The starting design is a 71-residue helical minibinder that rests its second and third helices against a DUF1285 domain-containing protein from Shewanella.

Target sequence: MNDNNSAQHQLQTLMSSQNLCHEQALFEIDAQGNCFYQQGPLPDKFSRLFYSILHGIDGQFLLITPVERVRVEVAAFPLLIVDYNVAQDGRLCLTTSIGTEFIVENHHAFEIQAQDIFVSLPRGLSAKLGRACYYRFVDEYLLDSD

Starting binder: SRRFRRRARLTREVAEGLQPESYERAIDIVDDAEEAYREAEEEGEDPELIRRFRRMARPFQKAAGVLLGLQ

Backbone model:
């Protein structure tokens, strides 16, 4: 009977299995900006709370509360901008895919990265300009009308 | 226990060290959480998911109550 080597192998197998479980993120945002908890869709009613505690720090994304930090796996970008309008004071009011709103001073707040357009938001987050308003933004702000 | 003392200390540090905008953010988080819990319970969402979000939001509820002195 294999005594010492068999026990060591079984222990290493158990430890490896436990390590894989500990590395899996509980929350994920897919390449389309959809949120998941334990690989099932996050119900929309939790979206505002989820984003209110979501932070981007040093290339990582975390839900941060005073007592815990929970990793979020983000495939491409954490949030999508689905519309914008000029506010009464001339600033741009951005509407996100979850219905929240953000104000930026002007169109210079957006940055072009390859063929995508991003804006920085509070808590170290960024949002991608979505197709619904992408070409309107390009036409209004990026093309030389001369 | 040690977990409770750590949580209580972090809640107090949040309340004492909050900038004005962070204080208003804590109130907004509480409002969002209460709306979400009510809707989730009415629709029969997974109780474990509801408990997870309650746990994450509770320190902000405590901080908001301490700062307002009314709760």

Binder helix 3 lays Leu49, Phe53, Met56 and Phe60 along a largely hydrophobic surface running from target Phe46 to Pro66. Helix 2 sits alongside, with binder Ala36 and Ala40 against target Phe46. At the edges, binder Glu43 and Glu45 form salt bridges with target Lys45, and binder Arg55 pairs with target Glu68.

All structures and outcomes here come from computation, not experiment. Each step makes one or more swaps in the reference, the best binder so far.

## Step 1: p.Glu48Val

Binder Glu48, on helix 3, only grazes target Tyr37 and Gln38. With valine, predicted binding is essentially unchanged, and the reference stays. Valine makes no lasting contact, and target Glu68 trades binder Arg55 for Arg52 as its partner. The glutamate probably contributes little.

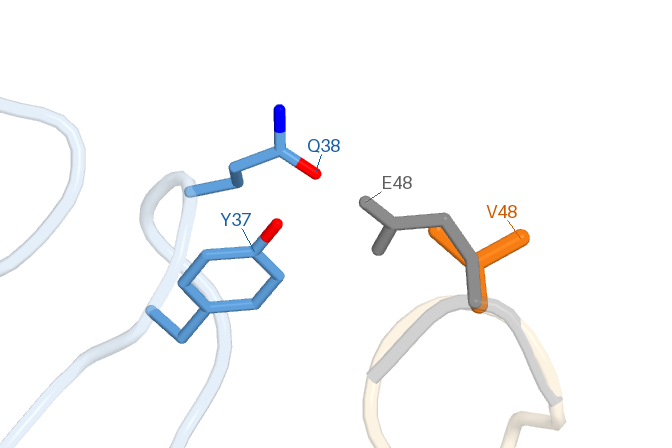
The p.Glu48Val swap beside target Tyr37 and Gln38, with the old side chain in gray, the new one in orange and target residues in blue. Throughout, dashed lines are the polar contacts of just the one model drawn; only those that persist from model to model count as bonds in the text.

## Step 2: p.Phe53Arg

Binder Phe53, on helix 3, nestles among target Phe27, Leu42, Phe46, Leu49 and Phe50. Predicted binding is greatly reduced by the swap. The model finds no reliable placement for this variant, plausibly because burying a charge among nonpolar side chains is costly.

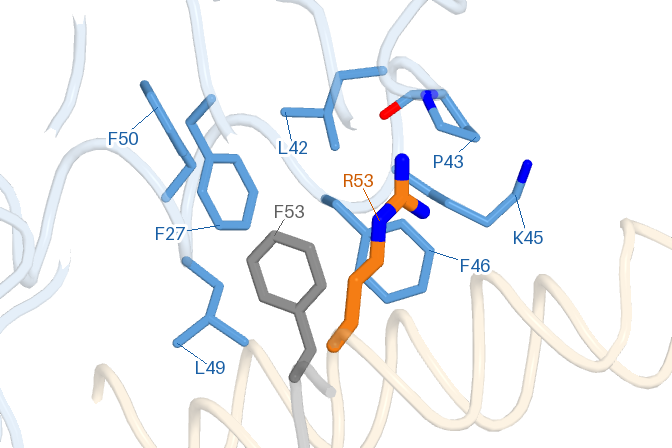
The p.Phe53Arg variant on the earlier pose, among target Phe27, Leu42, Phe46, Leu49 and Phe50.

## Step 3: p.Arg6Trp + p.Ala40Leu

In the binder, loop residue Arg6 has no lasting contact, while Ala40 on helix 2 touches target Phe46. The variant is less likely to bind, by the model, and its placement is uncertain. Leucine may crowd a space suited to alanine, though the two swaps are not separated here.

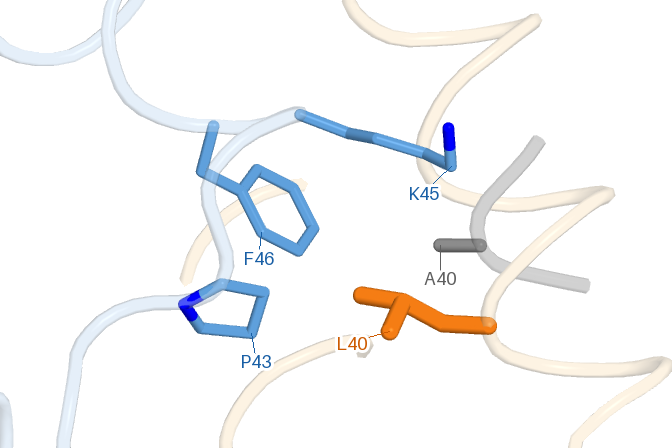
The p.Ala40Leu swap near target Pro43, Lys45 and Phe46.

## Step 4: p.Arg55Asn + p.Phe60Lys

On binder helix 3, Arg55 pairs with target Glu68, and Phe60 covers target Ile53, Thr65 and Pro66. Predicted binding is reduced, and no dependable complex emerges. Either the removal of a salt bridge partner or the charge placed on a mostly nonpolar patch could be responsible.

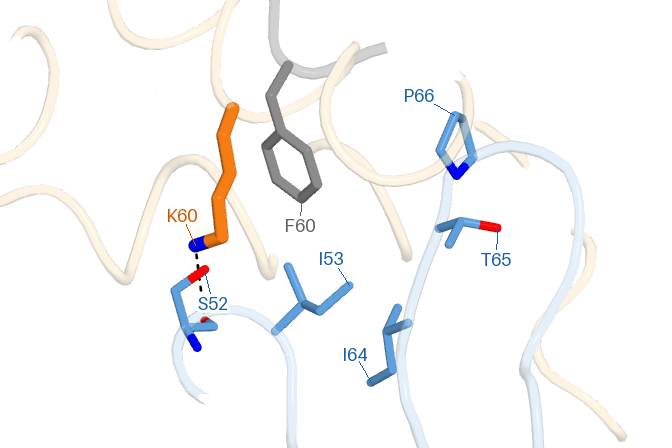
The p.Phe60Lys swap beside target Ile53, Thr65 and Pro66.

## Step 5: p.Val30Ala

Binder Val30 lies on helix 2, without steady contact with the target. Predicted binding is improved, and this variant becomes the reference. Alanine makes no steady contact either, so the contacts do not explain the gain. Its greater tendency to form helices is one possible cause.

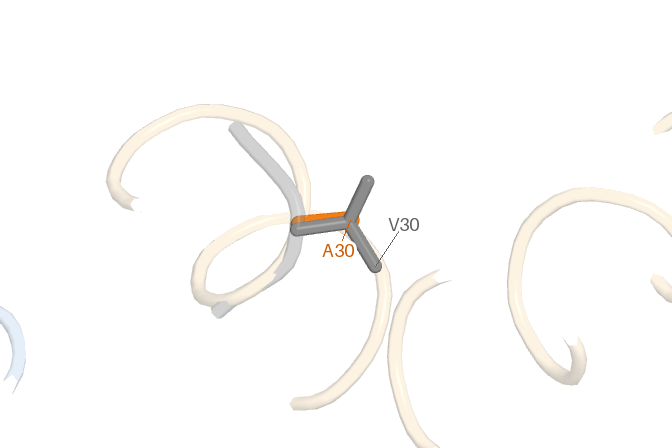
The p.Val30Ala swap, with the old binder on the new pose and no target residue close enough to draw.

## Step 6: p.Ile29Leu

Binder Ile29, on helix 2, rests against target Ser52. The model rates the leucine variant less likely to bind. Leucine still touches that serine, but binder Met56 loses contact with target Phe27. Moving a side-chain branch may be enough to disturb packing elsewhere.

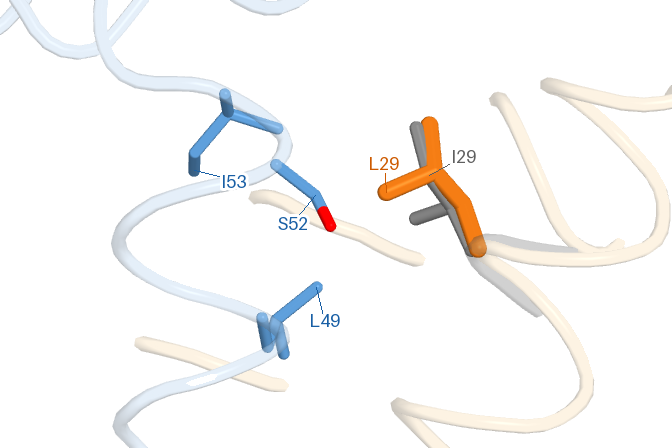
The p.Ile29Leu swap near target Leu49, Ser52 and Ile53.

## Step 7: p.Ala36Gln + p.Glu39Gln + p.Leu49Val + p.Phe53Tyr

Binder Ala36 and Glu39 touch target Phe46 and Lys45, respectively. Binder Leu49 lies against target Tyr37, Leu42, Pro43 and Phe46, while binder Phe53 fills the neighbouring hydrophobic pocket. Predicted binding is sharply reduced, with no trustworthy pose. Added polarity and a shorter side chain at position 49 may spoil the packing, but no single swap can be blamed.

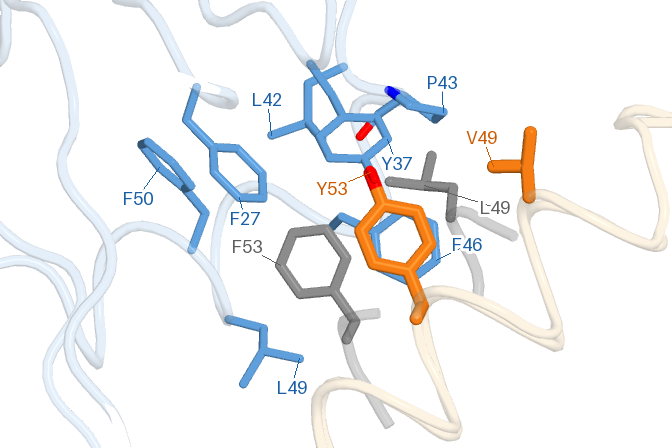
The p.Phe53Tyr + p.Leu49Val swaps on the earlier pose, near target Phe27, Tyr37, Leu42 and Phe46.

## Step 8: p.Gln19Gly + p.Ala57Met

Binder Gln19 is a loop residue with no regular target partner, and binder Ala57 on helix 3 touches target Leu49. Together the swaps improve predicted binding, and both enter the reference.

Methionine reaches target Ile53 as well as Leu49, while glycine makes no steady contact. Binder Ala36 gains target Leu49, and binder Tyr37 gains target Phe46. Target Lys45 forms a salt bridge with binder Glu35 and loses those with Glu43 and Glu45. The longer side chain plausibly fills spare hydrophobic space, although the loop glycine may also contribute.

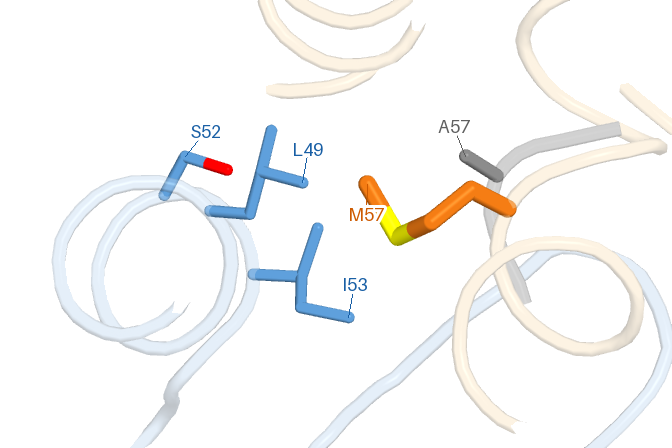
The p.Ala57Met swap beside target Leu49, Ser52 and Ile53.

## Step 9: p.Glu16Arg + p.Arg52Val

Binder Glu16, on helix 1, has no lasting contact. Binder Arg52, on helix 3, leans on target Tyr37 and pairs with target Glu68. Predicted binding is about the same, so neither swap is kept. Valine still meets the tyrosine, and binder Arg25 gains contact with target Arg123. The salt bridge from position 52 seems dispensable.

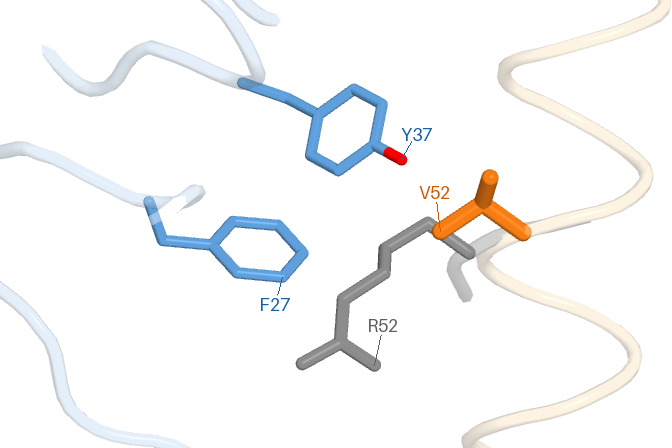
The p.Arg52Val swap near target Phe27 and Tyr37, with the old binder on the new pose.

## Step 10: p.Phe53Asn

In this reference, binder Phe53 contacts target Phe27, Leu42, Phe46 and Leu49. With asparagine the design is far less likely to bind, by the model, and cannot be placed reliably. A small neutral side chain thus fares as badly as arginine, suggesting that the pocket needs nonpolar bulk.

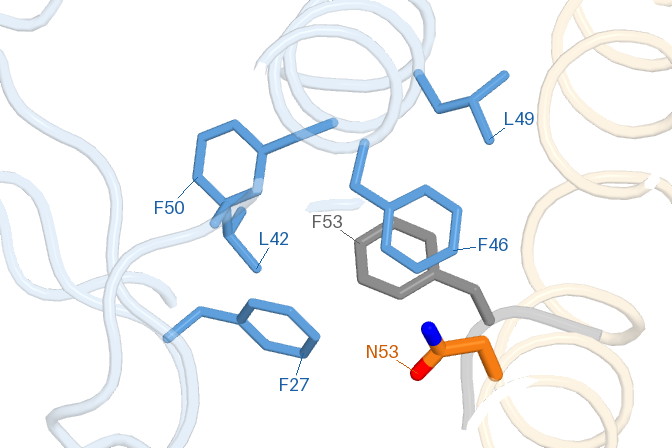
The p.Phe53Asn variant on the earlier pose, among target Phe27, Leu42, Phe46, Leu49 and Phe50.

## Step 11: p.Ala36Arg + p.Glu45Gly + p.Glu48Gln + p.Leu49Met

Binder Ala36 touches target Lys45, Phe46 and Leu49, and binder loop residue Glu45 touches target Pro43. Binder Glu48 brushes target Tyr37, and binder Leu49 spans target Tyr37, Leu42, Pro43 and Phe46. Predicted binding is greatly reduced.

Arginine keeps alanine's contacts but brings its positive charge near target Arg48. Glycine loses target Pro43, methionine misses target Leu42, and glutamine still only brushes the tyrosine. Target Lys45 gives up salt bridges with binder Glu35 and Glu39 and pairs with Glu43. Repulsion and poorer packing probably contribute, in unknown shares.

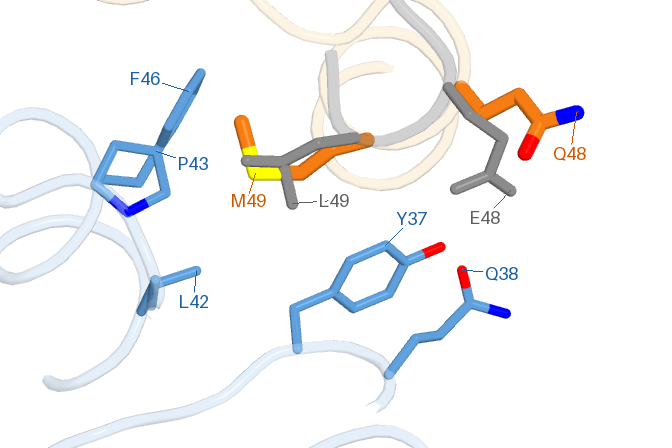
The p.Leu49Met + p.Glu48Gln swaps near target Tyr37, Leu42, Pro43 and Phe46.

## Step 12: p.Glu13Arg

Binder Glu13, on helix 1, has no persistent target partner. The charge reversal leaves predicted binding effectively unchanged and is not carried forward. Arginine finds no partner either, which likely explains the indifference.

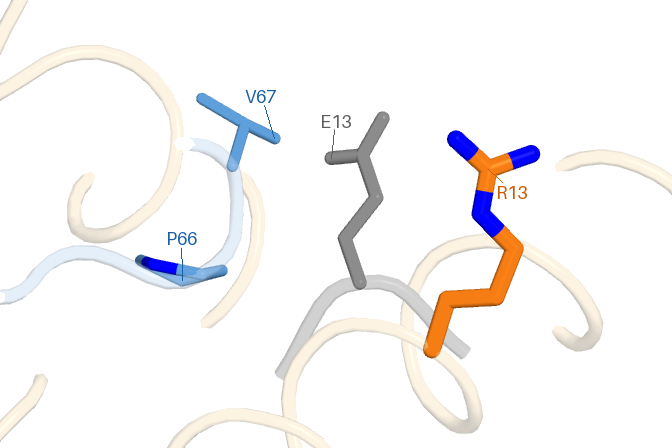
The p.Glu13Arg swap, shown with target Pro66 and Val67.

## Step 13: p.Asp32Ser + p.Phe53Tyr

Binder Asp32, on helix 2, skims target Leu49, while binder Phe53 occupies the hydrophobic pocket. By the model, this variant is much less likely to bind, and its pose is unresolved. Both tyrosine variants fare badly, hinting that the pocket cannot accommodate a hydroxyl, but neither tests tyrosine alone.

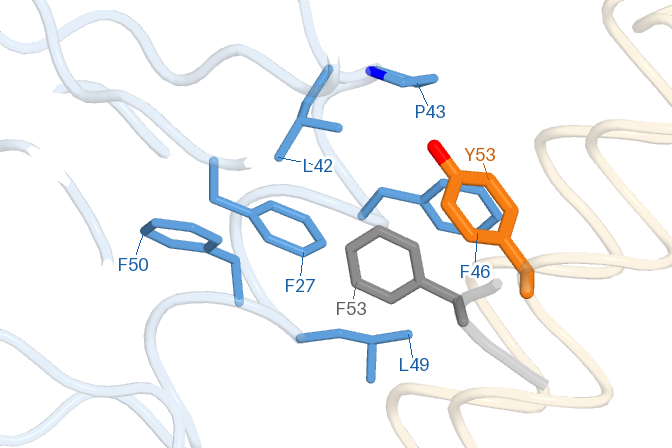
The p.Phe53Tyr swap on the earlier pose, among target Phe27, Leu42, Phe46, Leu49 and Phe50.

## Step 14: p.Leu49Gly + p.Ile50Pro + p.Arg52Ala + p.Phe53Gln

On binder helix 3, Leu49, Ile50 and Phe53 gather around target Phe46, and Arg52 reaches target Tyr37 and Glu68. Predicted binding is severely reduced, with no credible complex. The swaps strip away hydrophobic surface, and glycine and proline probably destabilize the helix too.

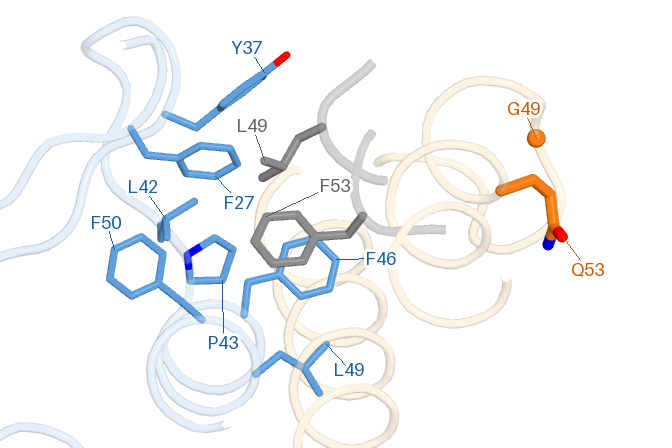
The p.Phe53Gln + p.Leu49Gly swaps on the earlier pose, near target Phe27, Tyr37, Leu42 and Phe46.

## Step 15: p.Ala40Tyr

Binder Ala40 presents its methyl group to target Phe46. Tyrosine here reduces predicted binding. The ring also reaches target Pro43, but binder Glu45 loses that proline and binder Leu49 loses target Leu42. Binder Asp32 gains a salt bridge to target Arg48, while binder Glu35 loses its bridge to target Lys45. Bulk here seems to displace neighbours, which would also fit the leucine in step 3.

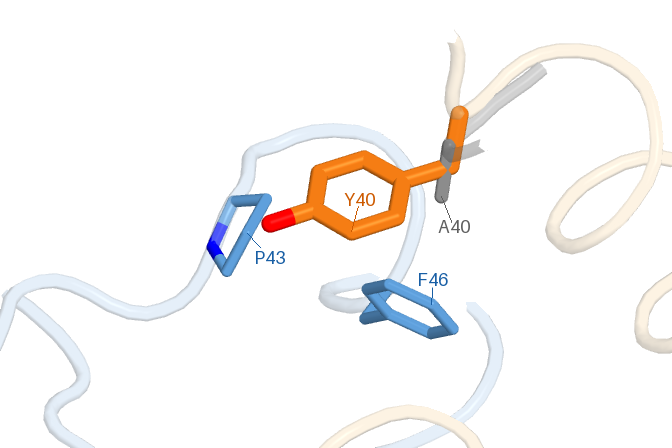
The p.Ala40Tyr swap beside target Pro43 and Phe46.

## Step 16: p.Glu48Asp

Binder Glu48 makes only glancing contact with target Tyr37. Predicted binding is practically unchanged with aspartate, and the reference stands. The shorter side chain hydrogen-bonds to the tyrosine, while binder Met56 loses target Ile53. These changes may cancel, or a bond at the rim may offer little over bonding to water.

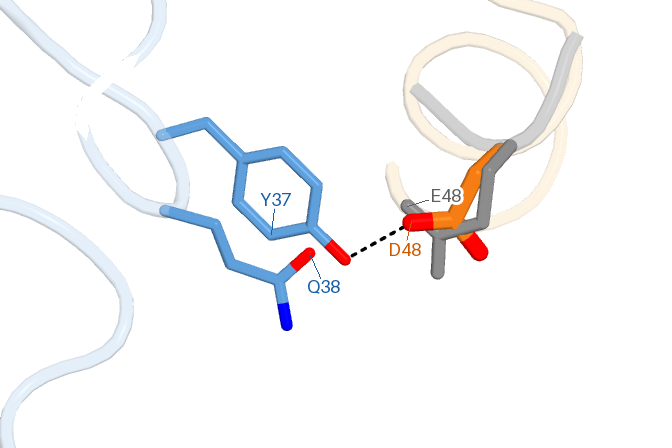
The p.Glu48Asp swap near target Tyr37 and Gln38.

## Step 17: p.Glu21Ile + p.Tyr37Leu + p.Arg52Val + p.Gln61Arg

Binder Glu21, in a loop, and Gln61, on helix 3, lack steady contacts. Binder Tyr37 on helix 2 touches target Phe46, and binder Arg52 engages target Tyr37 and Glu68. The variant is more likely to bind, by the model, and becomes the reference.

The binder shifts on the target. Its Ile21 meets target Thr65, its Leu37 meets target Leu49, and its Val52 stays on target Tyr37, while its Arg61 has no steady partner. Binder Pro20 reaches target His55 and binder Arg55 takes over target Glu68, though helix 2 loses some contacts. Broader nonpolar packing may explain the gain. No swap is isolated, and p.Arg52Val brought no evident benefit in the pair tried in step 9.

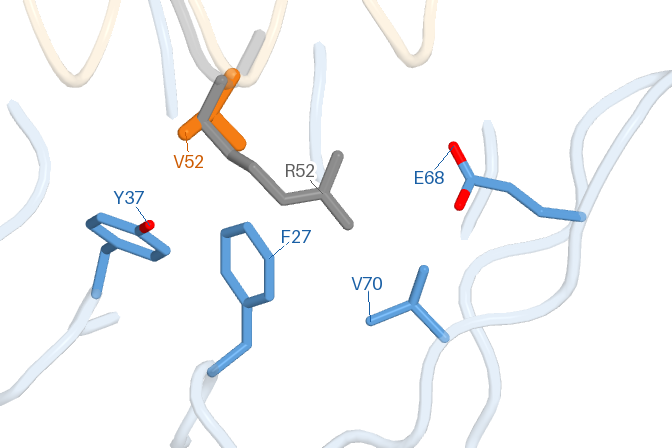
The p.Arg52Val swap with target Phe27, Tyr37, Glu68 and Val70.

## Step 18: p.Leu10Phe + p.Glu39Asp + p.Glu48Gln + p.Pro59Phe

Binder loop residue Leu10 now has no lasting contact. Binder Glu39 pairs with target Lys45, binder Glu48 hydrogen-bonds to target Tyr37, and binder Pro59 on helix 3 lies against target Pro66 and Val67. Predicted binding is greatly reduced.

The pose moves, and binder Phe10 reaches target Ile64. The salt bridge and hydrogen bond fade to slight contacts, and binder Phe59 retains only target Pro66. Binder Pro20, Ile29 and Leu37 also lose packing. The shorter acid and the larger residue at 59 may both impair the fit, but their effects cannot be separated from the other swaps.

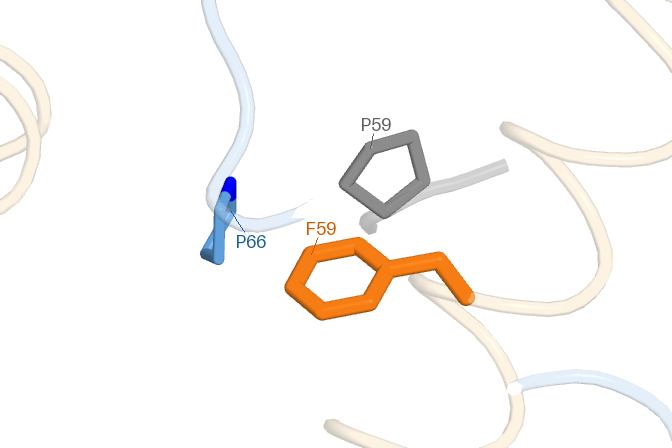
The p.Pro59Phe swap beside target Pro66, with the old binder on the new pose.

## The resulting design

The best design overall is the reference from step 17, whose predicted binding is greatly improved over the start. It carries p.Gln19Gly + p.Glu21Ile + p.Val30Ala + p.Tyr37Leu + p.Arg52Val + p.Ala57Met + p.Gln61Arg.

Final binder: SRRFRRRARLTREVAEGLGPISYERAIDIADDAEEALREAEEEGEDPELIRVFRRMMRPFRKAAGVLLGLQ

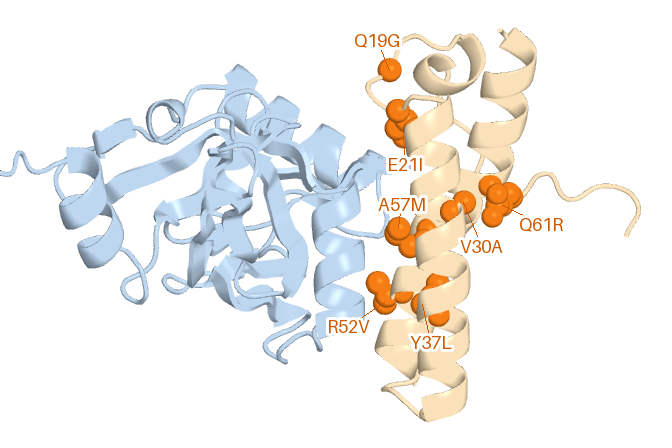
The whole final complex, with the target in pale blue, the binder in pale orange and side chains that differ from the start as orange spheres.

## What this target wants

The predictions favor a hydrophobic face on binder helix 3, centred on Phe53 in the pocket formed by target Phe27, Leu42, Phe46, Leu49 and Phe50. Binder Leu49, Met56, Pro59 and Phe60 extend that face. Nonpolar side chains at binder positions 21, 37 and 57 accompany gains, though always alongside other swaps. On helix 2, single swaps support alanine at 30 and 40, and isoleucine over leucine at 29.

At the rim, the favored design pairs binder Glu39 with target Lys45 and binder Arg55 with target Glu68. Binder positions 13, 16, 48 and 52 appear more forgiving.

The predictions argue most strongly against a charged or polar residue at binder position 53, and they also disfavor bulk at 40. With less certainty, since the evidence comes from combined swaps, they discourage positive charge at 36 or 60, a large ring at 59, and glycine or proline at 49 and 50.